The surface that the binder covers on this SixA phosphatase family protein from Sphingomonas is built from short helices, the edge of a strand and the loops around them. It mixes acidic side chains with nonpolar and aromatic ones. The binder is a 63-residue minibinder with three helices.

Target sequence: MKRLAVLRHAKSDWGDAQIDDHNRPLNERGWKAARCMGRELKQRGIKFDLVLASTAARVRETLDGLREKYDFGSAPIQFEPLMYTAGEAELLSLVRDLPESVHAPLLVGHNPGLEQLVKNLTRDDGRGLRGRIAHKYPTAAFALVELPAHRWADVESGSGELVELILPKDLD

Starting binder sequence: MNFFDYLRRVANRFPSPEDRQEARELLDEYERNQAQGVRASREARSRLRRLIARLLRLPARAR

The two are predicted to dock like this:
């Protein structure tokens, strides 16, 4: 059983993305959301055995905010430059390249790639948790996808079920 | 927000003209592939990974 978790970074500060996008920090609402997400993950008992994250400051700070309330334990946190620009195809490629020793990875990154990945991996019946992200996968959104594939290399679109979803409005 | 446009602007600060051109061509190709849903080769992914890591170590633009 493969479980893939996807977290979009929390809300970032006001700034000129054309000049210094990579280093844009979280804003105050983003920090609050990150801490509340950490508390929620702890409360739900959700655990990871690897964190694969974009190199952007807002992603690093989202992890820092989570860590104020949530213990990643022995899970390594790996910063992957490709995730800064990754679209869905590149994210799926990174997932398919995961070692078979990894069972519960967390990806922390950006839209539109993360939204496309979650939507393309999961069955869409327009109801339940999947229906809650039909229009938007907002900053700080957390999704947990259960995948039937035996190997990461065999993960296919449409095969997964969205089994946990935590949106920023759930954290208020 | 177009992250490739941001990376092109940062890559223009490479000291070597050849490096600036190589970066632009790689970023253009990768953006087109991503827009078409095309998986990049292992070699192209390795090149992009190295390019992004190099670009992100450059200093922020002066005010």
């Amino acid at each position: 059983m493969k479980r893939l978790a996807v977290l979009r970074h929390a809300k970032s500060d006001w700034g000129d993305a054309q000049i210094d996008d990579h280093n844009r920090p979280l804003n105050e609402r983003g920090w609050k959301a990150a801490r509340c997400m950490g508390r929620e993950l702890k409360q739900r008992g959700i655990k990871f055995d690897l964190v694969l994250a974009s190199t952007a400051a807002r992603v690093r700070e989202t992890l820092d905010g989570l860590r104020e309330k949530y213990d990643f334990g022995s899970a390594p946190i790996q910063f992957e430059p490709l995730m800064y620009t990754a679209g869905e195809a590149e994210l799926l490629s990174l997932v398919r390249d995961l070692p078979e020793s990894v069972h519960a990875p967390l990806l922390v990154g950006h839209n539109p790639g993360l939204e496309q990945l979650v939507k393309n991996l999961t069955r869409d019946d327009g109801r339940g948790l999947r229906g809650r992200i039909a229009h938007k996968y907002p900053t700080a959104a957390f999704a947990l996808v259960e995948l039937p594939a035996h190997r990461w290399a065999d993960v296919e679109s449409g095969s997964g079920e969205l089994v946990e979803l935590i949106l920023p409005k759930d954290l208020d | 927000m177009n992250f490739f446009d941001y990376l092109r602007r940062v890559a223009n600060r490479f000291p070597s003209p050849e490096d600036r051109q190589e970066a632009r061509e790689l970023l253009d190709e990768y953006e087109r592939n991503q827009a078409q849903g095309v998986r990049a080769s292992r070699e192209a992914r390795s090149r992009l990974r190295r390019l992004i890591a190099r670009l992100l170590r450059l200093p922020a633009r002066a005010r």

All structures and effects of sequence changes described here are inferred by computation, and none is measured. Each mutant is made from the best design so far, called the current lead, and is compared with it. Replacements are always in the binder.

The first mutant carries Q34H, in helix 2. The starting design has no reliably predicted placement on the target, so Gln34 has no assignable partners. The replacement is classified as affinity-reducing in the prediction. The mutant is no more clearly placed than its parent, leaving no contacts to explain the difference, and the starting design remains the lead.

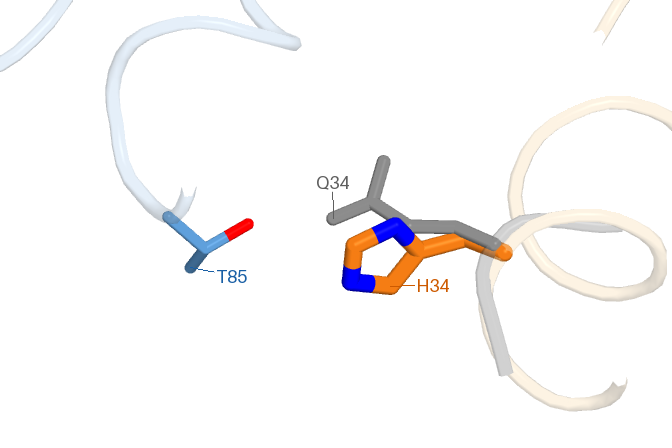
Q34H near target Thr85, with the old binder laid onto the new pose; in the close-ups the old side chain is gray, the new one orange and the target's residues blue. Each close-up shows one of several predicted models, with close polar atoms joined by dashes; some don't hold up in repeat predictions, and the text doesn't count them.

R39A shortens an arginine in the loop between helices 2 and 3, again with no known contacts. The model suggests that this greatly enhances recognition of the target. A defined complex now appears, with Ala39 resting against target Ala89. A methyl group can sit close to such a small nonpolar residue, where a long, charged side chain may have obstructed docking. This mutant becomes the current lead.

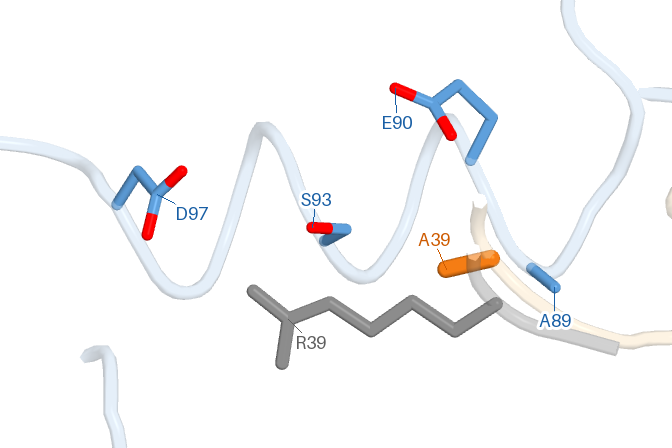
R39A with target Ala89, Glu90, Ser93 and Asp97.

R49S alters helix 3, where Arg49 forms a salt bridge with target Glu80 and lies against target Leu82. After this replacement, the binder is expected to bind more loosely. Ser49 still hydrogen-bonds to Glu80, but supplies neither the charge nor the long aliphatic stem that covered Leu82. Elsewhere, binder Arg45 exchanges its hydrogen bond to target Ser93 for simple packing, and binder Tyr6 reaches target Ile19. These adjustments apparently do not make up for the arginine, which is retained.

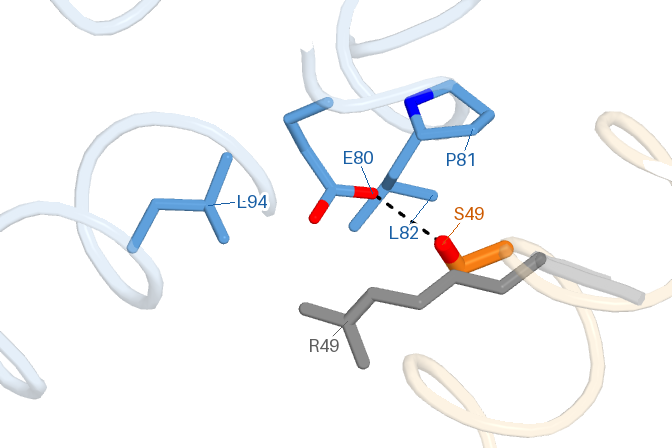
R49S with target Glu80, Pro81, Leu82 and Leu94.

The next mutant combines R45M and R49F. Besides the contacts of Arg49, this concerns those of Arg45, one helical turn away, which packs against target Leu82 and Glu90, hydrogen-bonds to Ser93 and pairs with Asp97. The prediction flags a possible affinity loss. The binder adopts a different pose, in which neither new side chain holds a steady contact. Hydrophobic groups cannot replace salt bridges to an acidic patch, which plausibly explains the shift, although the two effects cannot be separated. The lead is unchanged.

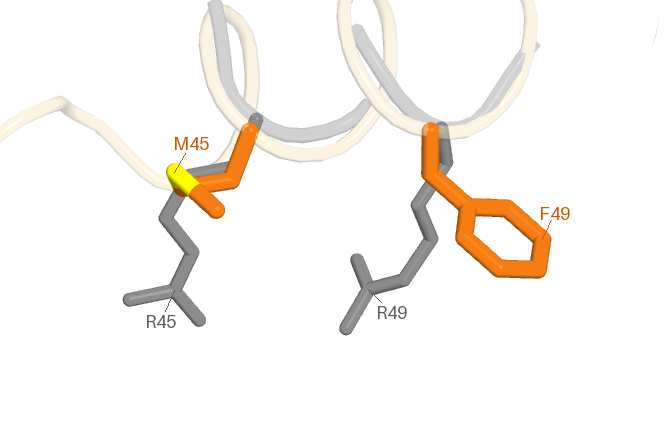
R45M and R49F, with the old binder laid onto the new pose and no target residue near enough to be drawn.

L7G and R45G together remove the side chains of Leu7, which sits in helix 1 against target Tyr84, and Arg45, the partner of target Asp97. This mutant is predicted to be strongly affinity-reducing, and it has no dependable pose. Glycine gives up the contacts at both sites and also tends to destabilize helices. Either replacement could be responsible, and neither is carried forward.

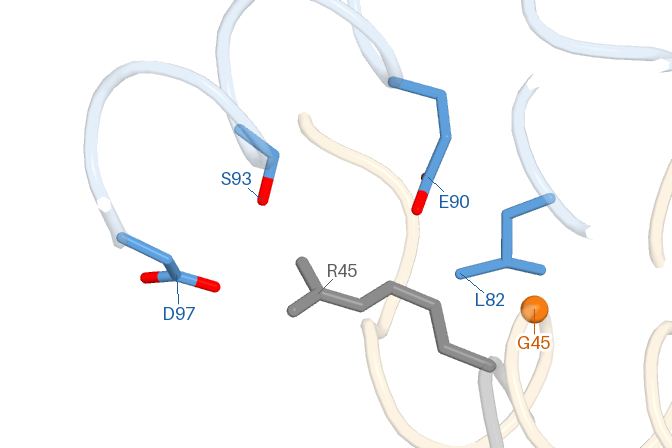
R45G with target Leu82, Glu90, Ser93 and Asp97, the mutant laid onto the earlier design's pose.

F4Q replaces a helix 1 phenylalanine that leans on target Thr85. The model suggests that this hinders recognition. Gln4 only grazes Thr85. Binder Tyr6 also loses its hydrogen bond to target Asp20, and binder Gln34 its packing against target Gly87, while binder Met1 and Tyr30 pick up target Ala17 and Thr85, respectively. The broad ring probably covers the threonine better than a flexible amide and helps to seat its neighbors. Phe4 stays.

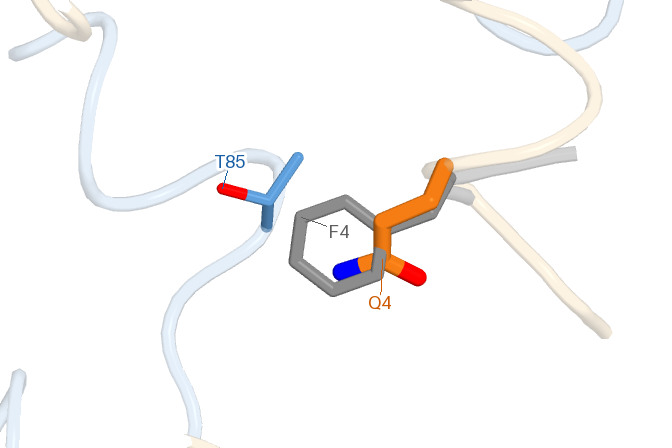
F4Q with target Thr85.

Q34F returns to helix 2, where Gln34 in the current lead hydrogen-bonds to the backbone of target Thr85 and fits against Gly87. With this replacement, the binder is predicted to bind far more loosely. No convincing placement remains. Phenylalanine cannot make the hydrogen bond, and its ring may be too bulky so close to the target's main chain. The earlier histidine result is compatible with a preference for a slender amide, though it came from a design with no defined pose. Gln34 is kept.

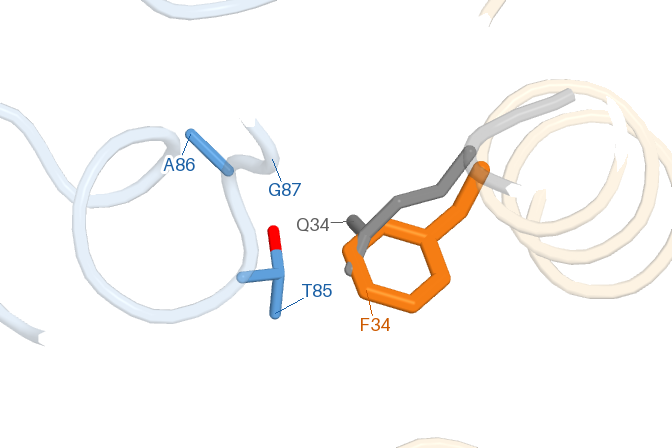
Q34F with target Thr85, Ala86 and Gly87.

L7Y changes only the leucine that meets target Tyr84. The flag here is for a large predicted affinity loss. The model can no longer settle on a complex, perhaps because the longer, rigid phenol cannot fit between helix 1 and the target. Taken with the glycine double mutant, this hints that the position needs a medium-sized hydrophobic residue, and the lead keeps its leucine.

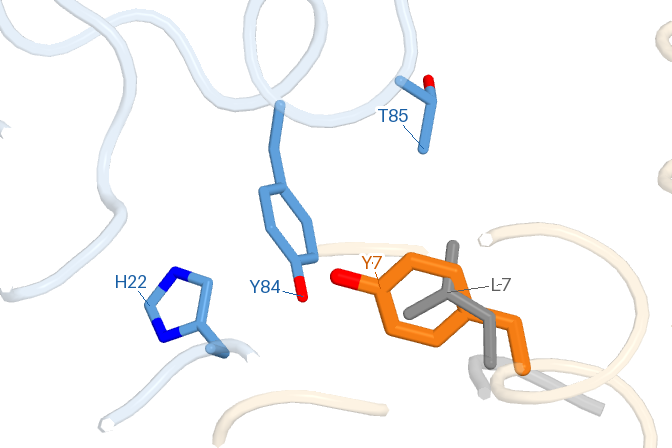
L7Y with target His22, Tyr84 and Thr85.

F3Q acts near the start of helix 1, where Phe3 touches target Asp21, Tyr84, Thr85 and His110. Its predicted classification is affinity-enhancing. Gln3 keeps only the packing against Tyr84, so the contacts alone do not account for the gain. One possibility is that an amide suits the polar surroundings of Asp21 and His110 better than a phenyl ring does. The same exchange thus has opposite effects at adjacent positions 3 and 4. This mutant becomes the current lead.

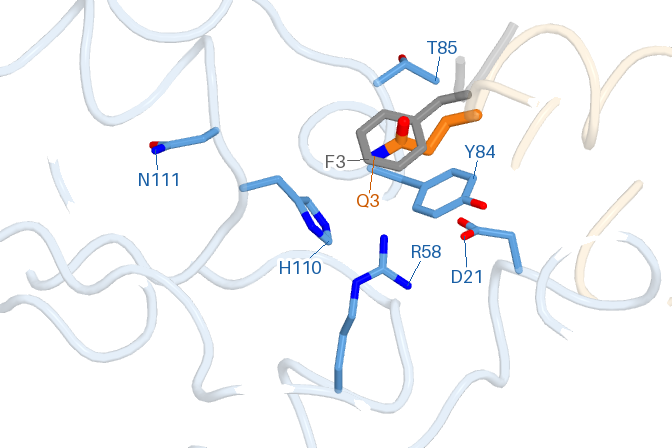
F3Q with target Asp21, Arg58, Tyr84, Thr85, His110 and Asn111.

I52M is paired with R63Q. Ile52, in helix 3, rests on target Pro81, and the terminal Arg63 just brushes target Ile19. The model suggests that the pair leaves recognition essentially unaffected. Met52 keeps Pro81 and extends to target Tyr84, Gln63 has no lasting contact, and binder Arg49 slips off Pro81. A flexible hydrophobic residue seems acceptable at position 52, with small gains and losses perhaps cancelling. Neither replacement is adopted.

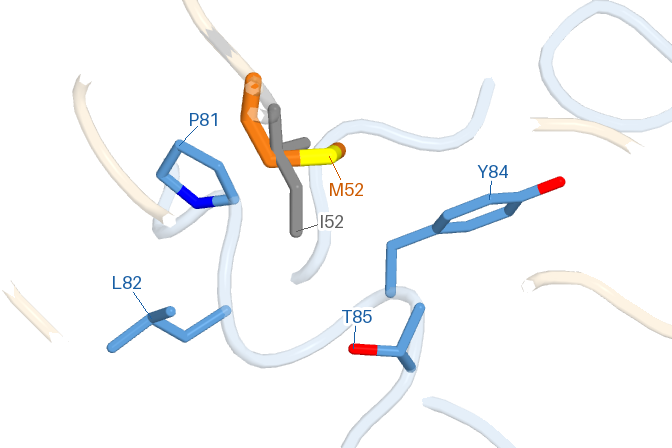
I52M with target Pro81, Leu82, Tyr84 and Thr85.

Another mutant joins Y30K with I52W. Tyr30, in helix 2, both packs against and hydrogen-bonds to target Glu90, while Ile52 covers target Pro81. After these replacements, the binder is expected to bind much more loosely. Lys30 makes no salt bridge with Glu90 and only skims target Thr85 and Ala86. Trp52 packs against Pro81 and Thr85 and hydrogen-bonds to the Pro81 backbone, but binder Met1 and Arg9 both lose target Gln18. The large indole may displace the binder, or the lysine may be poorly accommodated; this mutant cannot distinguish the two. The current lead stands.

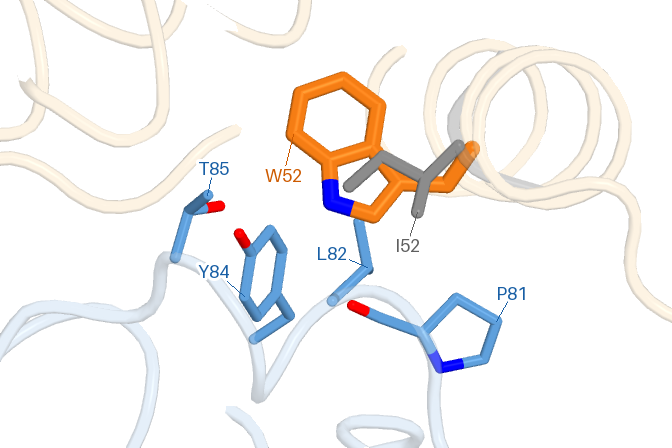
I52W with target Pro81, Leu82, Tyr84 and Thr85.

R9K exchanges one basic residue for another in helix 1, where Arg9 hydrogen-bonds to the backbone of target Gln18. The prediction flags it as probably making no difference to affinity. Lys9 has only a glancing contact with Gln18, and binder Met1 loses that residue as well. These peripheral interactions therefore seem to contribute little. With no advantage to lysine, Arg9 remains.

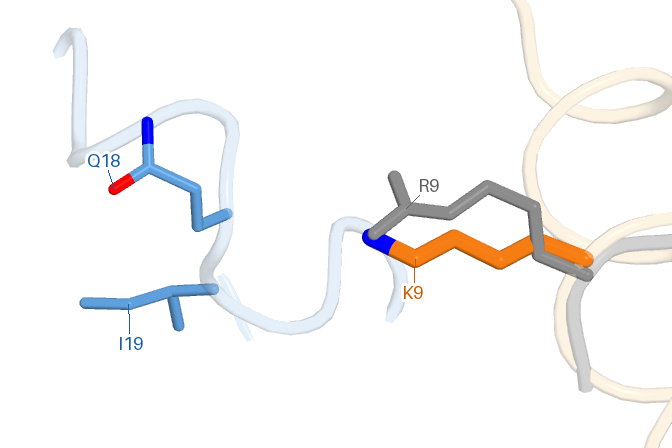
R9K with target Gln18 and Ile19.

Y30S and A35Q both lie in helix 2, affecting the tyrosine that engages target Glu90 and an alanine with no steady partner. The pair is classified as affinity-enhancing by the model. Neither new residue makes a persistent contact, so the interface offers no direct explanation, and neither can take the credit alone. The bond from Tyr30 to Glu90 is evidently dispensable in this setting, which makes its loss an unlikely sole cause of the Y30K and I52W result. Both replacements enter the current lead.

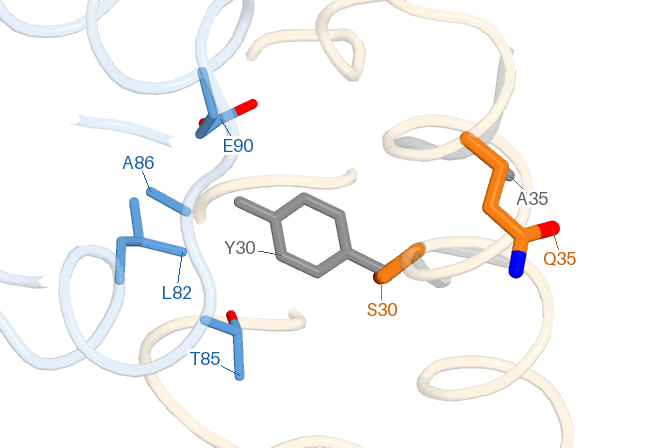
Y30S and A35Q with target Leu82, Thr85, Ala86 and Glu90.

A40P falls in the loop before helix 3, where the backbone of Ala40 hydrogen-bonds to target Glu90. The model suggests that it severely hinders recognition. The complex becomes too uncertain to describe. Proline lacks the amide hydrogen needed for that bond and restricts the shape of the loop, and either feature might unsettle docking in this sequence. The lead keeps Ala40.

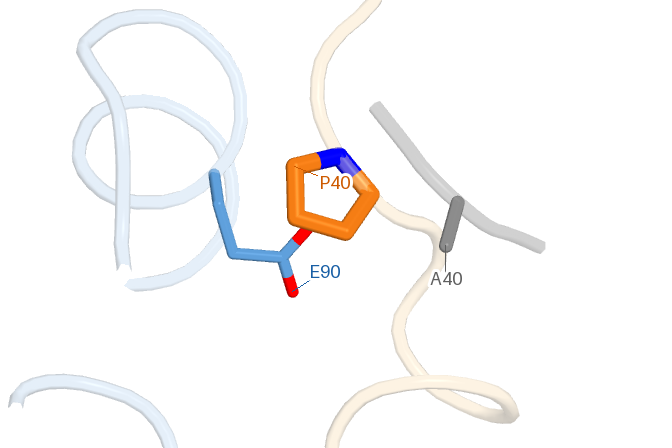
A40P with target Glu90, the mutant laid onto the earlier design's pose.

Y6Q replaces a helix 1 tyrosine that hydrogen-bonds to target Asp20 and nestles against Asp20, Asp21, His22 and Tyr84. After this replacement, the binder is predicted to bind more loosely. Gln6 reaches only Asp21. Tyrosine presumably suits the site because it offers both a flat face to the target's rings and a hydroxyl to the carboxylate, so it is retained.

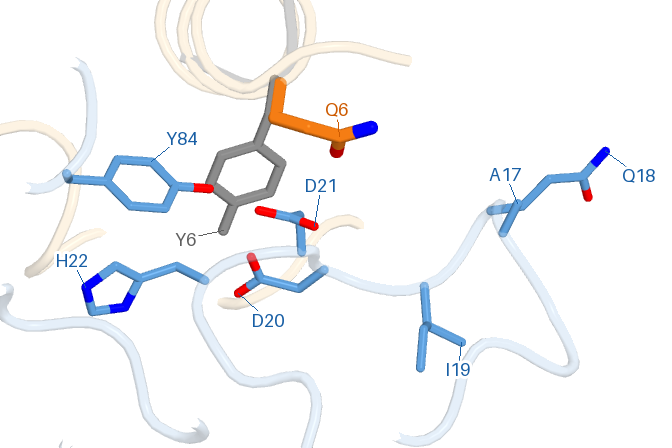
Y6Q with target Ala17, Gln18, Ile19, Asp20, Asp21, His22 and Tyr84.

N33L, A40P and A60E are introduced together. Asn33, in helix 2, has no steady target contact, Ala40 makes its backbone bond to target Glu90, and Ala60, in the tail, touches target Asp20. The prediction flags a possible affinity gain. Leu33 and Glu60 make no stable contacts, while Pro40 now packs against Glu90. Binder Gln34 gains a hydrogen bond to Glu90 as binder Arg45 stops packing against it, and binder Leu56 and Leu58 reach target Tyr84 and His22, respectively. Since A40P alone does so poorly in the same lead, one or both companion replacements must change its effect, perhaps by letting the binder reseat so that Gln34 takes over the bond to Glu90. All three are carried forward.

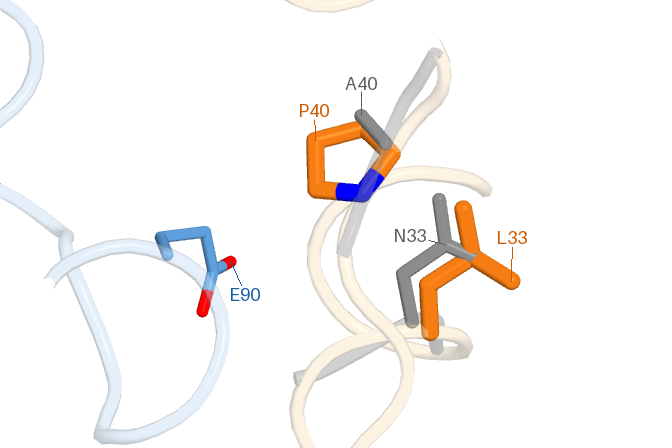
A40P and N33L with target Glu90.

This last mutant is the best design overall. It carries F3Q, Y30S, N33L, A35Q, R39A, A40P and A60E, has a confidently modelled interface, and is predicted to bind far better than the starting design.

Final binder sequence: MNQFDYLRRVANRFPSPEDRQEARELLDESERLQQQGVAPSREARSRLRRLIARLLRLPERAR

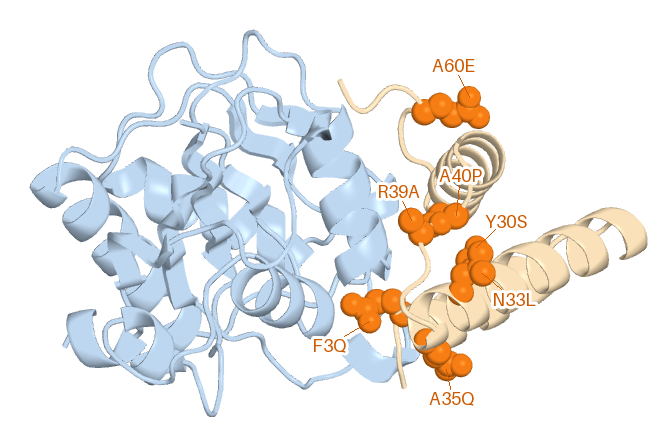
The whole final complex, with the target pale blue, the binder pale orange and the side chains that differ from the start as orange spheres.

The predictions favor a binder that surrounds target Tyr84 and Thr85 with closely fitted side chains. From helix 1, these are an aromatic ring at position 4, a tyrosine at 6 that also reaches target Asp20, a leucine at 7, and a glutamine at 3, which in the final model hydrogen-bonds to the Tyr84 backbone. From helix 2, Gln34 supplies an amide to the backbone of target Thr85 and to Glu90, and the following loop needs a small residue at 39 against target Ala89. On helix 3, the models favor arginines at 45 and 49, which pair with target Asp97 and Glu80 while covering Leu82, and a moderate hydrophobic residue at 52 over target Pro81.

The same predictions argue against aromatic rings at binder positions 7 and 34, against arginine at 39, and against stripping the positive charge from the pair on helix 3. Tryptophan at 52, lysine at 30 and glycine at 7 or 45 are suspect, although each appears only in combination. Positions 9 and 63 seem more forgiving, and proline at 40 is favored only in the company of Leu33 and Glu60.